The target is a thioredoxin-like fold domain-containing protein from Parapedobacter: MKRSFHYIGLVFAITILLFPEAQGQVKSIPIGELADSMRSQSKPALILITTEWCTYCQMQKAQLRKNADFQSASADFHFSEFDAETRDPIVFADTTYHFKNTGVSTGRHDLAYMLGNQHNRLAFPTWVLVNENLEIIFKYPGILKPSDLEALIGALRRDQTLKK

The starting binder is a nanobody: QVQLVESGGGLVQPGGSLRLSCAASGFTIEDYDMTWVRQAPGKGPEWIADIIRILILNRDDSTKGRFTISRDNAKNTLYLQMTSLKPEDTALYYCTAAKYNPKTGDPLLEYRGPGTQVTVSS

The two are predicted to dock like this:
């Protein structure tokens, strides 16, 4: 009896210590929930449009997990990782968007195209910054380097026009 | 020695176009918040647009769609492409370079050029 409680307690403590808290405080919000999140907490949103097969997307995500400046900035923005191949209908800003086939076994979500398209092309990854009215402030096709992220986060902290 | 030097101003007819340049020396403009500002006689400064690495901010509604900020890192030069010019665009145009603490937002450094005059008149 006493040995079992000791081992259970030790296992829980080791498990907690072996699962480091996620680097920083940034958590991904489902894209369809961004509008409500912005009404609750008035701040801009960063959207990272990805696919599961995209190697550069995985590189960006791995870099974000290790980026202390990004992770510590959760008070400055909402974050959403948006899989462009999501099949379900998504309501965004009171409009319903659908997955669209683009070939026999290929397709993409119309919302991902609407948000991230540049010159009739959607690249992966693509970053999108929106204000609290869901107006697009900028798009960037490609990986943001740590220095780019630092500059972006710094601007979000000091420039109120990016928040509204 | 740090220096910003604007050029490309002058007299232009309404509806015309100009490209302003801001050549920087003594620092790398990619690492700074680069801004175009204009000031007409008797008025306060008006912030037109910024470049912050990959982020472009258009500040002035009256110039949106007509003025385009850009940067050439290889030439260490900032540009302002101006089109559909109006008499109201008459002003001294200058660039600034600023650096901020990314964690606190506190200003660290700011440089300003002497400016280039743009006069839009018949």

Residues are numbered sequentially along each chain, not by an antibody scheme. Every structure and outcome here is a computational prediction, not a measurement.

The site combines a target strand carrying F138 and Y140 with a helix running from about S147 to T161. In the binder's CDR2, I52, I54 and L55 cover the target's hydrophobic F138, Y140, L144 and A151, while R53 and R59 form salt bridges with target D148 and D159. Target R158 meets D33 from CDR1 and Y100 from CDR3.

Step 1 is G105→N, which leaves the nanobody a much weaker predicted binder. The glycine only grazes target R158, and with asparagine the model finds no reliable pose. There may be little room for a side chain here.

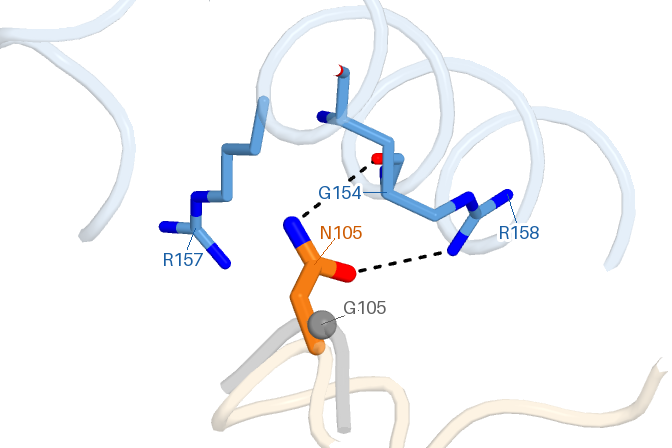
G105→N, with the old residue in gray, the new in orange, and target G154, R157 and R158 in blue. These views use one predicted model apiece and draw its polar contacts as dashes; the text goes by what most predictions agree on, which may be fewer bonds.

Step 2 is Y100→L, which, from what the model says, likely diminishes binding. Tyrosine rests against target R158, whereas the leucine variant cannot be placed with confidence. A flat aromatic ring plausibly suits arginine better than a branched aliphatic group does.

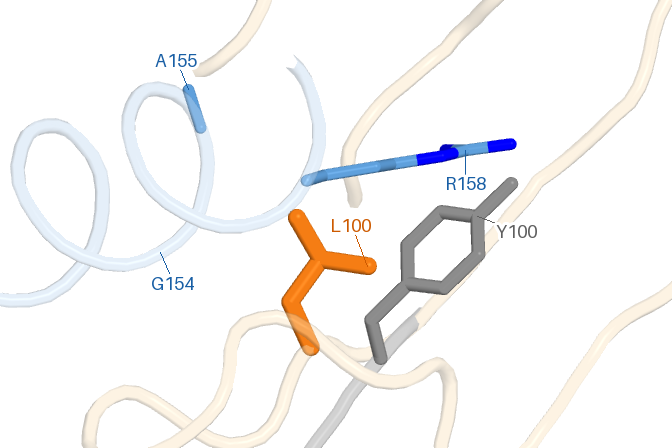
Y100→L beside target G154, A155 and R158.

Step 3, R59→K/G105→L, gives a much weaker predicted hit than the running best. Binder R59 pairs with target D159 and hydrogen-bonds to T161, and G105 lies by target R158. Lysine keeps the charge and leucine adds bulk, but the pose becomes uncertain, and this step cannot separate their effects.

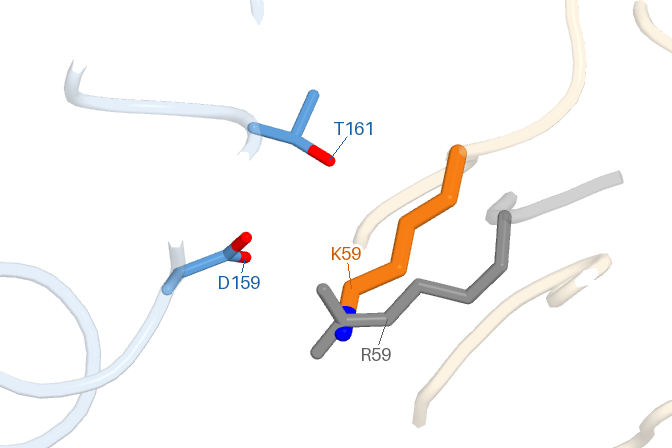
R59→K beside target D159 and T161.

In step 4, scoring R59→K/Y100→E suggests far poorer binding. Glutamate could in principle pair with target R158, but it replaces the ring that lies there, while the partner of target D159 changes too. No dependable pose emerges, and neither swap can be blamed alone.

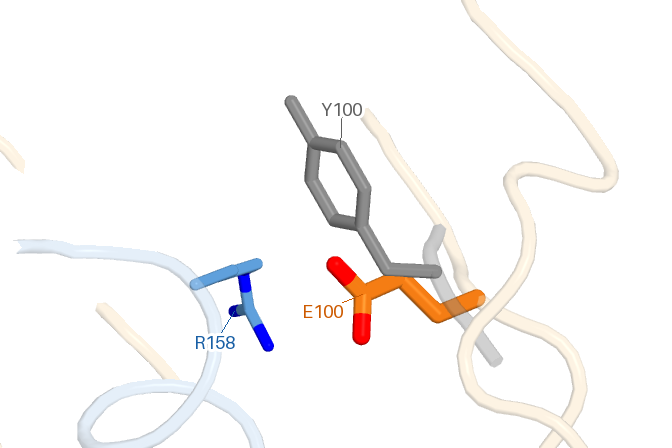
Y100→E near target R158, with the variant laid onto the earlier design's pose.

If I54→V is made in step 5, binding is predicted to be better. Isoleucine touches target F138, Y140, L144 and D148; valine, a carbon smaller, keeps Y140 and D148, and the pose shifts. Binder L55 now reaches target L152, and L57 trades target L162 for I137. Binder D50 leaves the like-charged target D159 and takes over from D33 in pairing with target R158. The gain may come from this reseating, and V54 is carried forward.

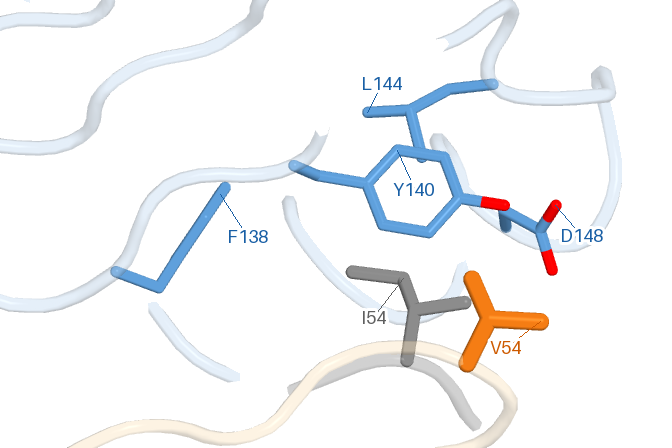
I54→V among target F138, Y140, L144 and D148.

Step 6 applies G105→N to the new running best and leaves it a weaker predicted binder. Where glycine skims the helix, asparagine hydrogen-bonds to target R158 and the backbone of G154. However, R158 switches back from binder D50 to D33, and binder D61 loses touch with target E135. New hydrogen bonds apparently need not repay the rearrangement that comes with them.

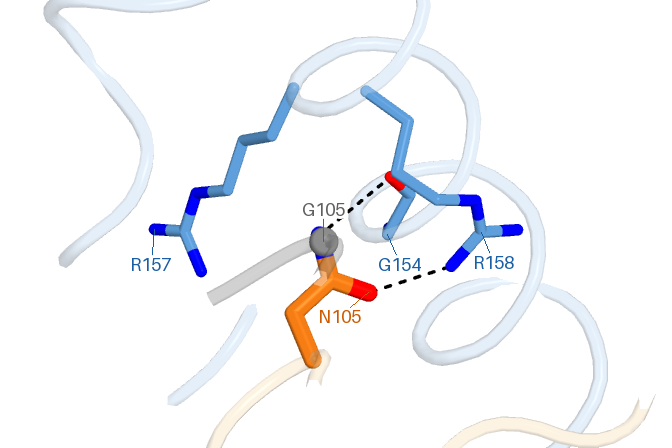
G105→N beside target G154, R157 and R158, with the old binder laid onto the new pose.

In step 7, the model says I52→A likely diminishes binding sharply. Isoleucine covers target A151, and with alanine no convincing complex forms. Because A151 is so small, the binder probably has to supply the hydrophobic bulk.

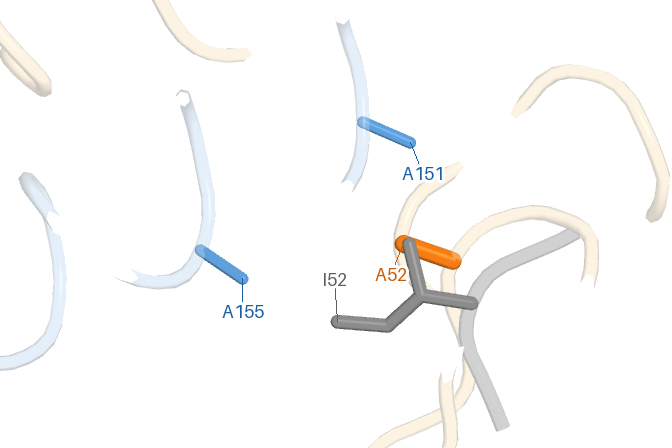
I52→A opposite target A151 and A155.

Step 8, R53→M/V54→Y, gives a far weaker predicted hit than the running best. Methionine cannot reproduce arginine's salt bridge to target D148 or its hydrogen bond to S147, and tyrosine puts a large ring where valine meets target Y140. Either swap could explain why the variant has no trustworthy pose.

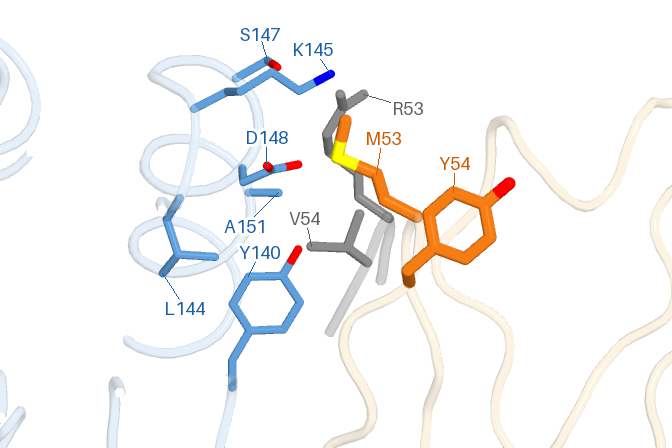
R53→M/V54→Y near target Y140, S147, D148 and A151, with the variant laid onto the earlier design's pose.

Scoring G105→L in step 9 suggests much poorer binding. Glycine brushes target G154, R157, R158 and T161, and leucine alone is enough to leave the pose unresolved. As with asparagine, crowding against the helix is a reasonable inference.

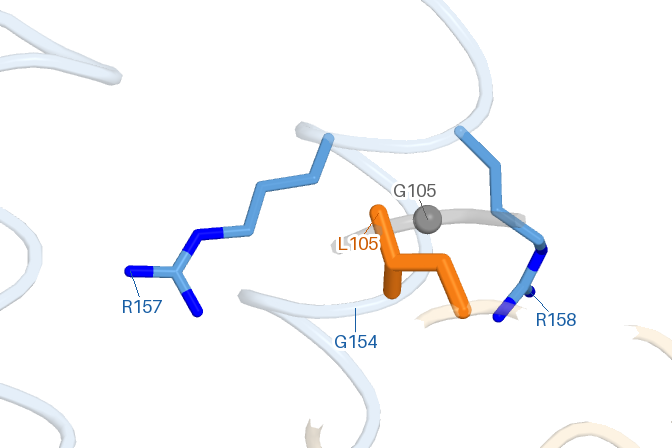
G105→L beside target G154, R157 and R158.

If N58→D/L109→K is made in step 10, binding is expected to be better. Binder residue 58 keeps its backbone-to-backbone hydrogen bond with target I137, residue 109 has no lasting target contact before or after, and binder D61 parts from target E135. These contacts do not explain the gain. Both swaps join the running best.

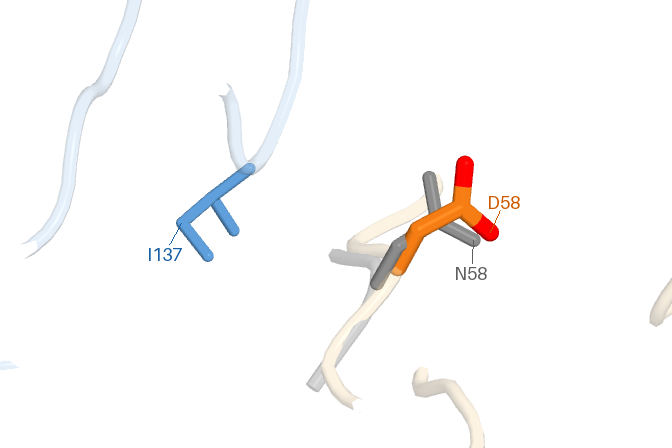
N58→D next to target I137.

Step 11, R53→K, leaves an about equally good predicted binder. Lysine lies against target D148 and A151 without arginine's salt bridge or its hydrogen bond to S147. A long, positive side chain may matter more than those exact bonds. The running best keeps R53.

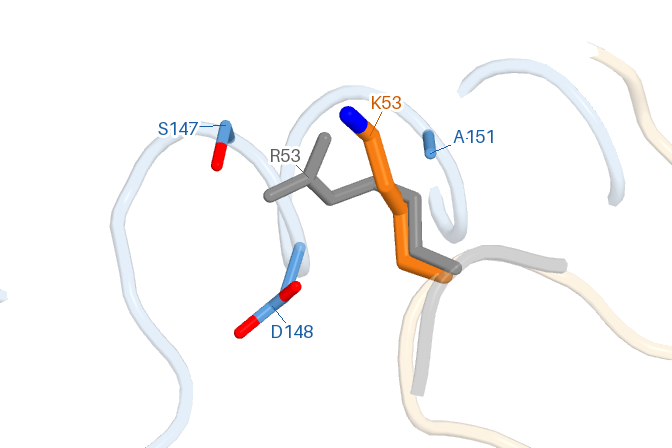
R53→K beside target S147, D148 and A151.

In step 12, the model indicates that R53→T greatly diminishes binding. Threonine hydrogen-bonds to target D148 but gives up the salt bridge and the contacts with S147 and A151. Set beside lysine, this suggests that reach, charge or both are needed.

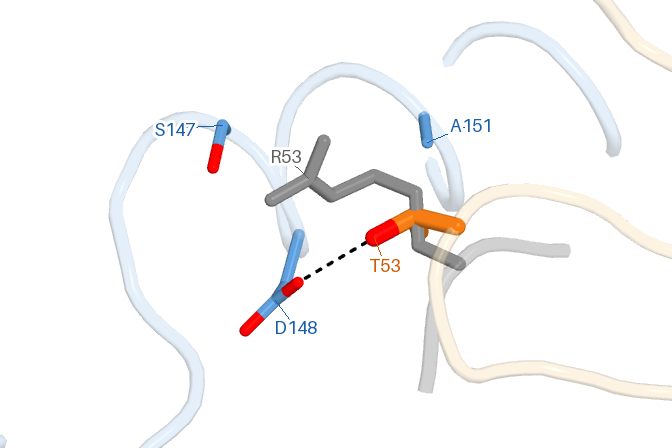
R53→T beside target S147, D148 and A151.

Step 13, Y100→W, gives a weaker predicted hit than the running best. Tyrosine here both leans on target R158 and hydrogen-bonds to it, while tryptophan keeps only the packing. Aromatic character alone seems insufficient; tyrosine's size or hydroxyl may also count.

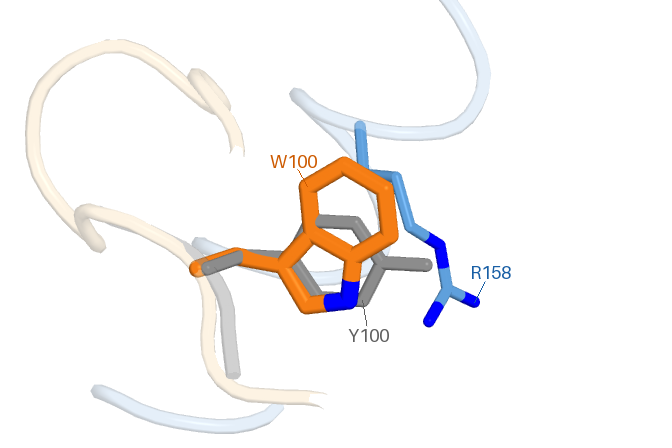
Y100→W against target R158.

Scoring D58→N in step 14 suggests better binding. The backbone bond to target I137 persists, binder D61 regains target E135, and binder Y100 adds packing against target G154 and A155. Removing a negative charge near E135 may help. N58 is carried forward, so the running best differs from that of step 5 only by L109→K. This isolates the lysine as a predicted benefit, though no direct contact accounts for it.

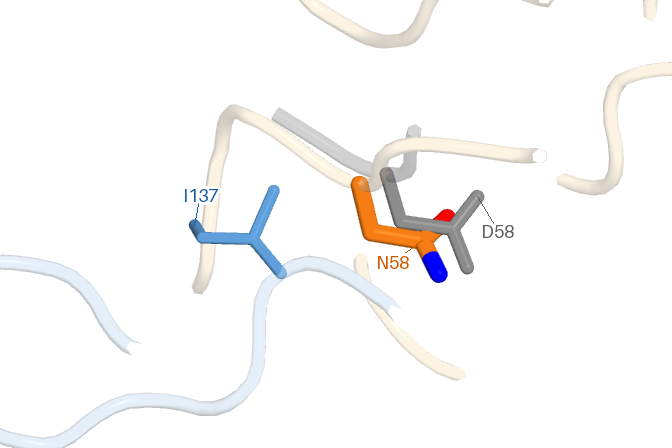
D58→N next to target I137.

If N58→W is made in step 15, binding is predicted to be far poorer. The backbone hydrogen bond to target I137 dwindles to a glancing touch, and the contacts just gained by binder D61 and Y100 disappear, although binder D50 pairs with target R158. A bulky side chain can apparently disturb even a bond made by the backbone.

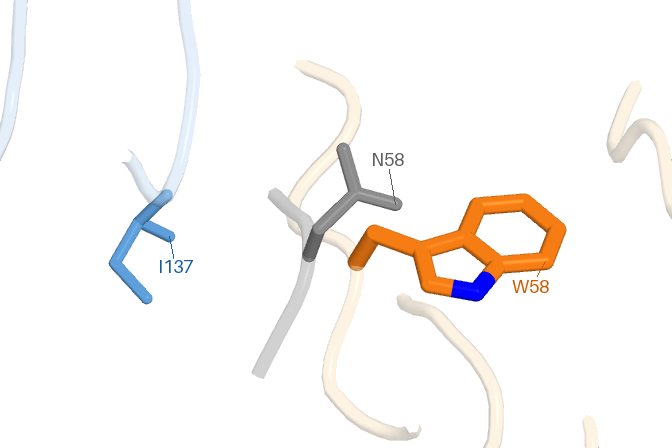
N58→W next to target I137.

Step 16, R59→N, leaves a much weaker predicted binder. Arginine forms a salt bridge with target D159, and with the shorter, neutral asparagine the model cannot settle on a pose. That charge pair probably anchors this end of the interface.

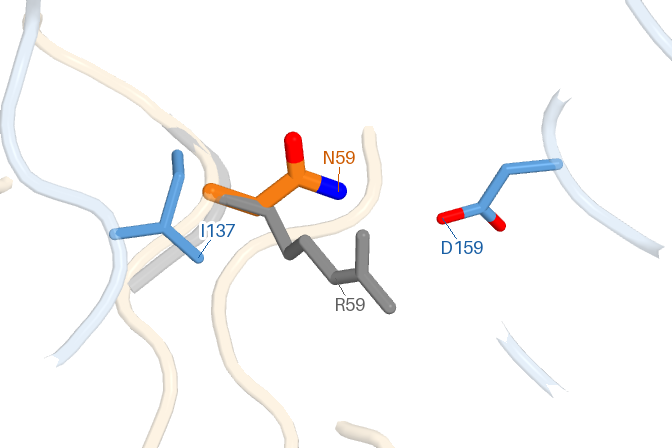
R59→N near target I137 and D159, with the variant laid onto the earlier design's pose.

In step 17, the model says Y100→V/G105→S likely diminishes binding severely. Tyrosine spans target G154, A155 and R158, whereas valine touches A151 and G154. Serine presses against target R157, which glycine only skims. The lost ring and the added side chain are both plausible causes, but their shares are unknown.

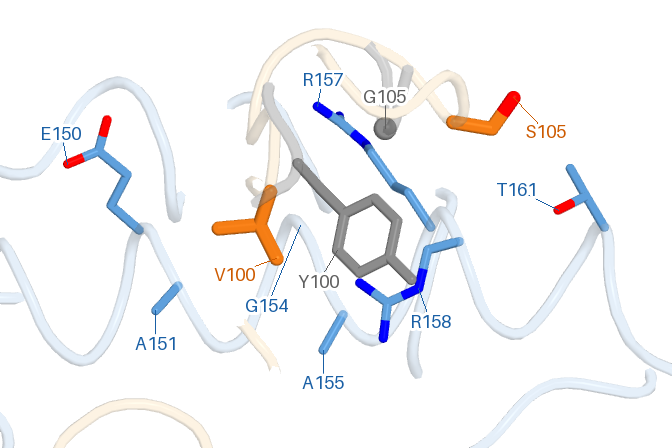
Y100→V/G105→S along target A151, G154, A155, R157 and R158.

The best design overall comes from step 14, carries I54→V/L109→K, and is predicted to bind far better than the start, with a confidently modelled interface: QVQLVESGGGLVQPGGSLRLSCAASGFTIEDYDMTWVRQAPGKGPEWIADIIRVLILNRDDSTKGRFTISRDNAKNTLYLQMTSLKPEDTALYYCTAAKYNPKTGDPLKEYRGPGTQVTVSS

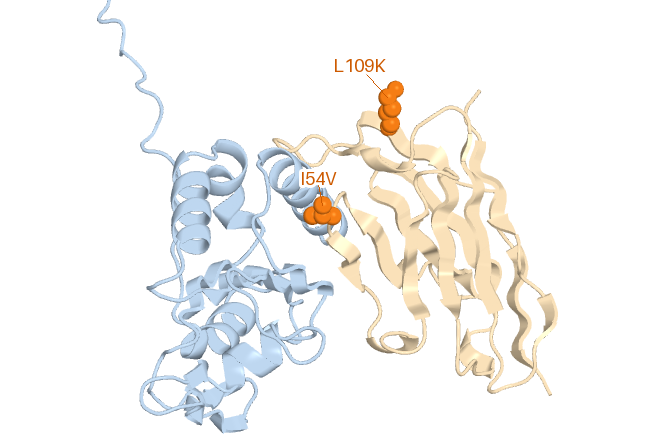
The whole final complex, with the target in pale blue, the binder in pale orange, and the side chains from I54→V/L109→K as orange spheres.

The predictions favor a binder with a hydrophobic CDR2 center flanked by positive charges. The center needs the bulk of I52 over target A151, a compact valine at 54 against target Y140, and leucines at 55 and 57 around target F138. Binder N58 holds the backbone of target I137 and is preferred to aspartate or tryptophan. On the flanks, position 53 takes arginine or lysine near target D148, and position 59 favors arginine for target D159.

In CDR3, the predictions favor tyrosine at 100 against target R158, glycine at 105 beside the helix, and lysine at 109 despite its lack of a steady contact. They argue against trimming I52, putting short neutral residues at 53 or 59, exchanging Y100 for leucine or tryptophan, and adding bulk at 58 or 105.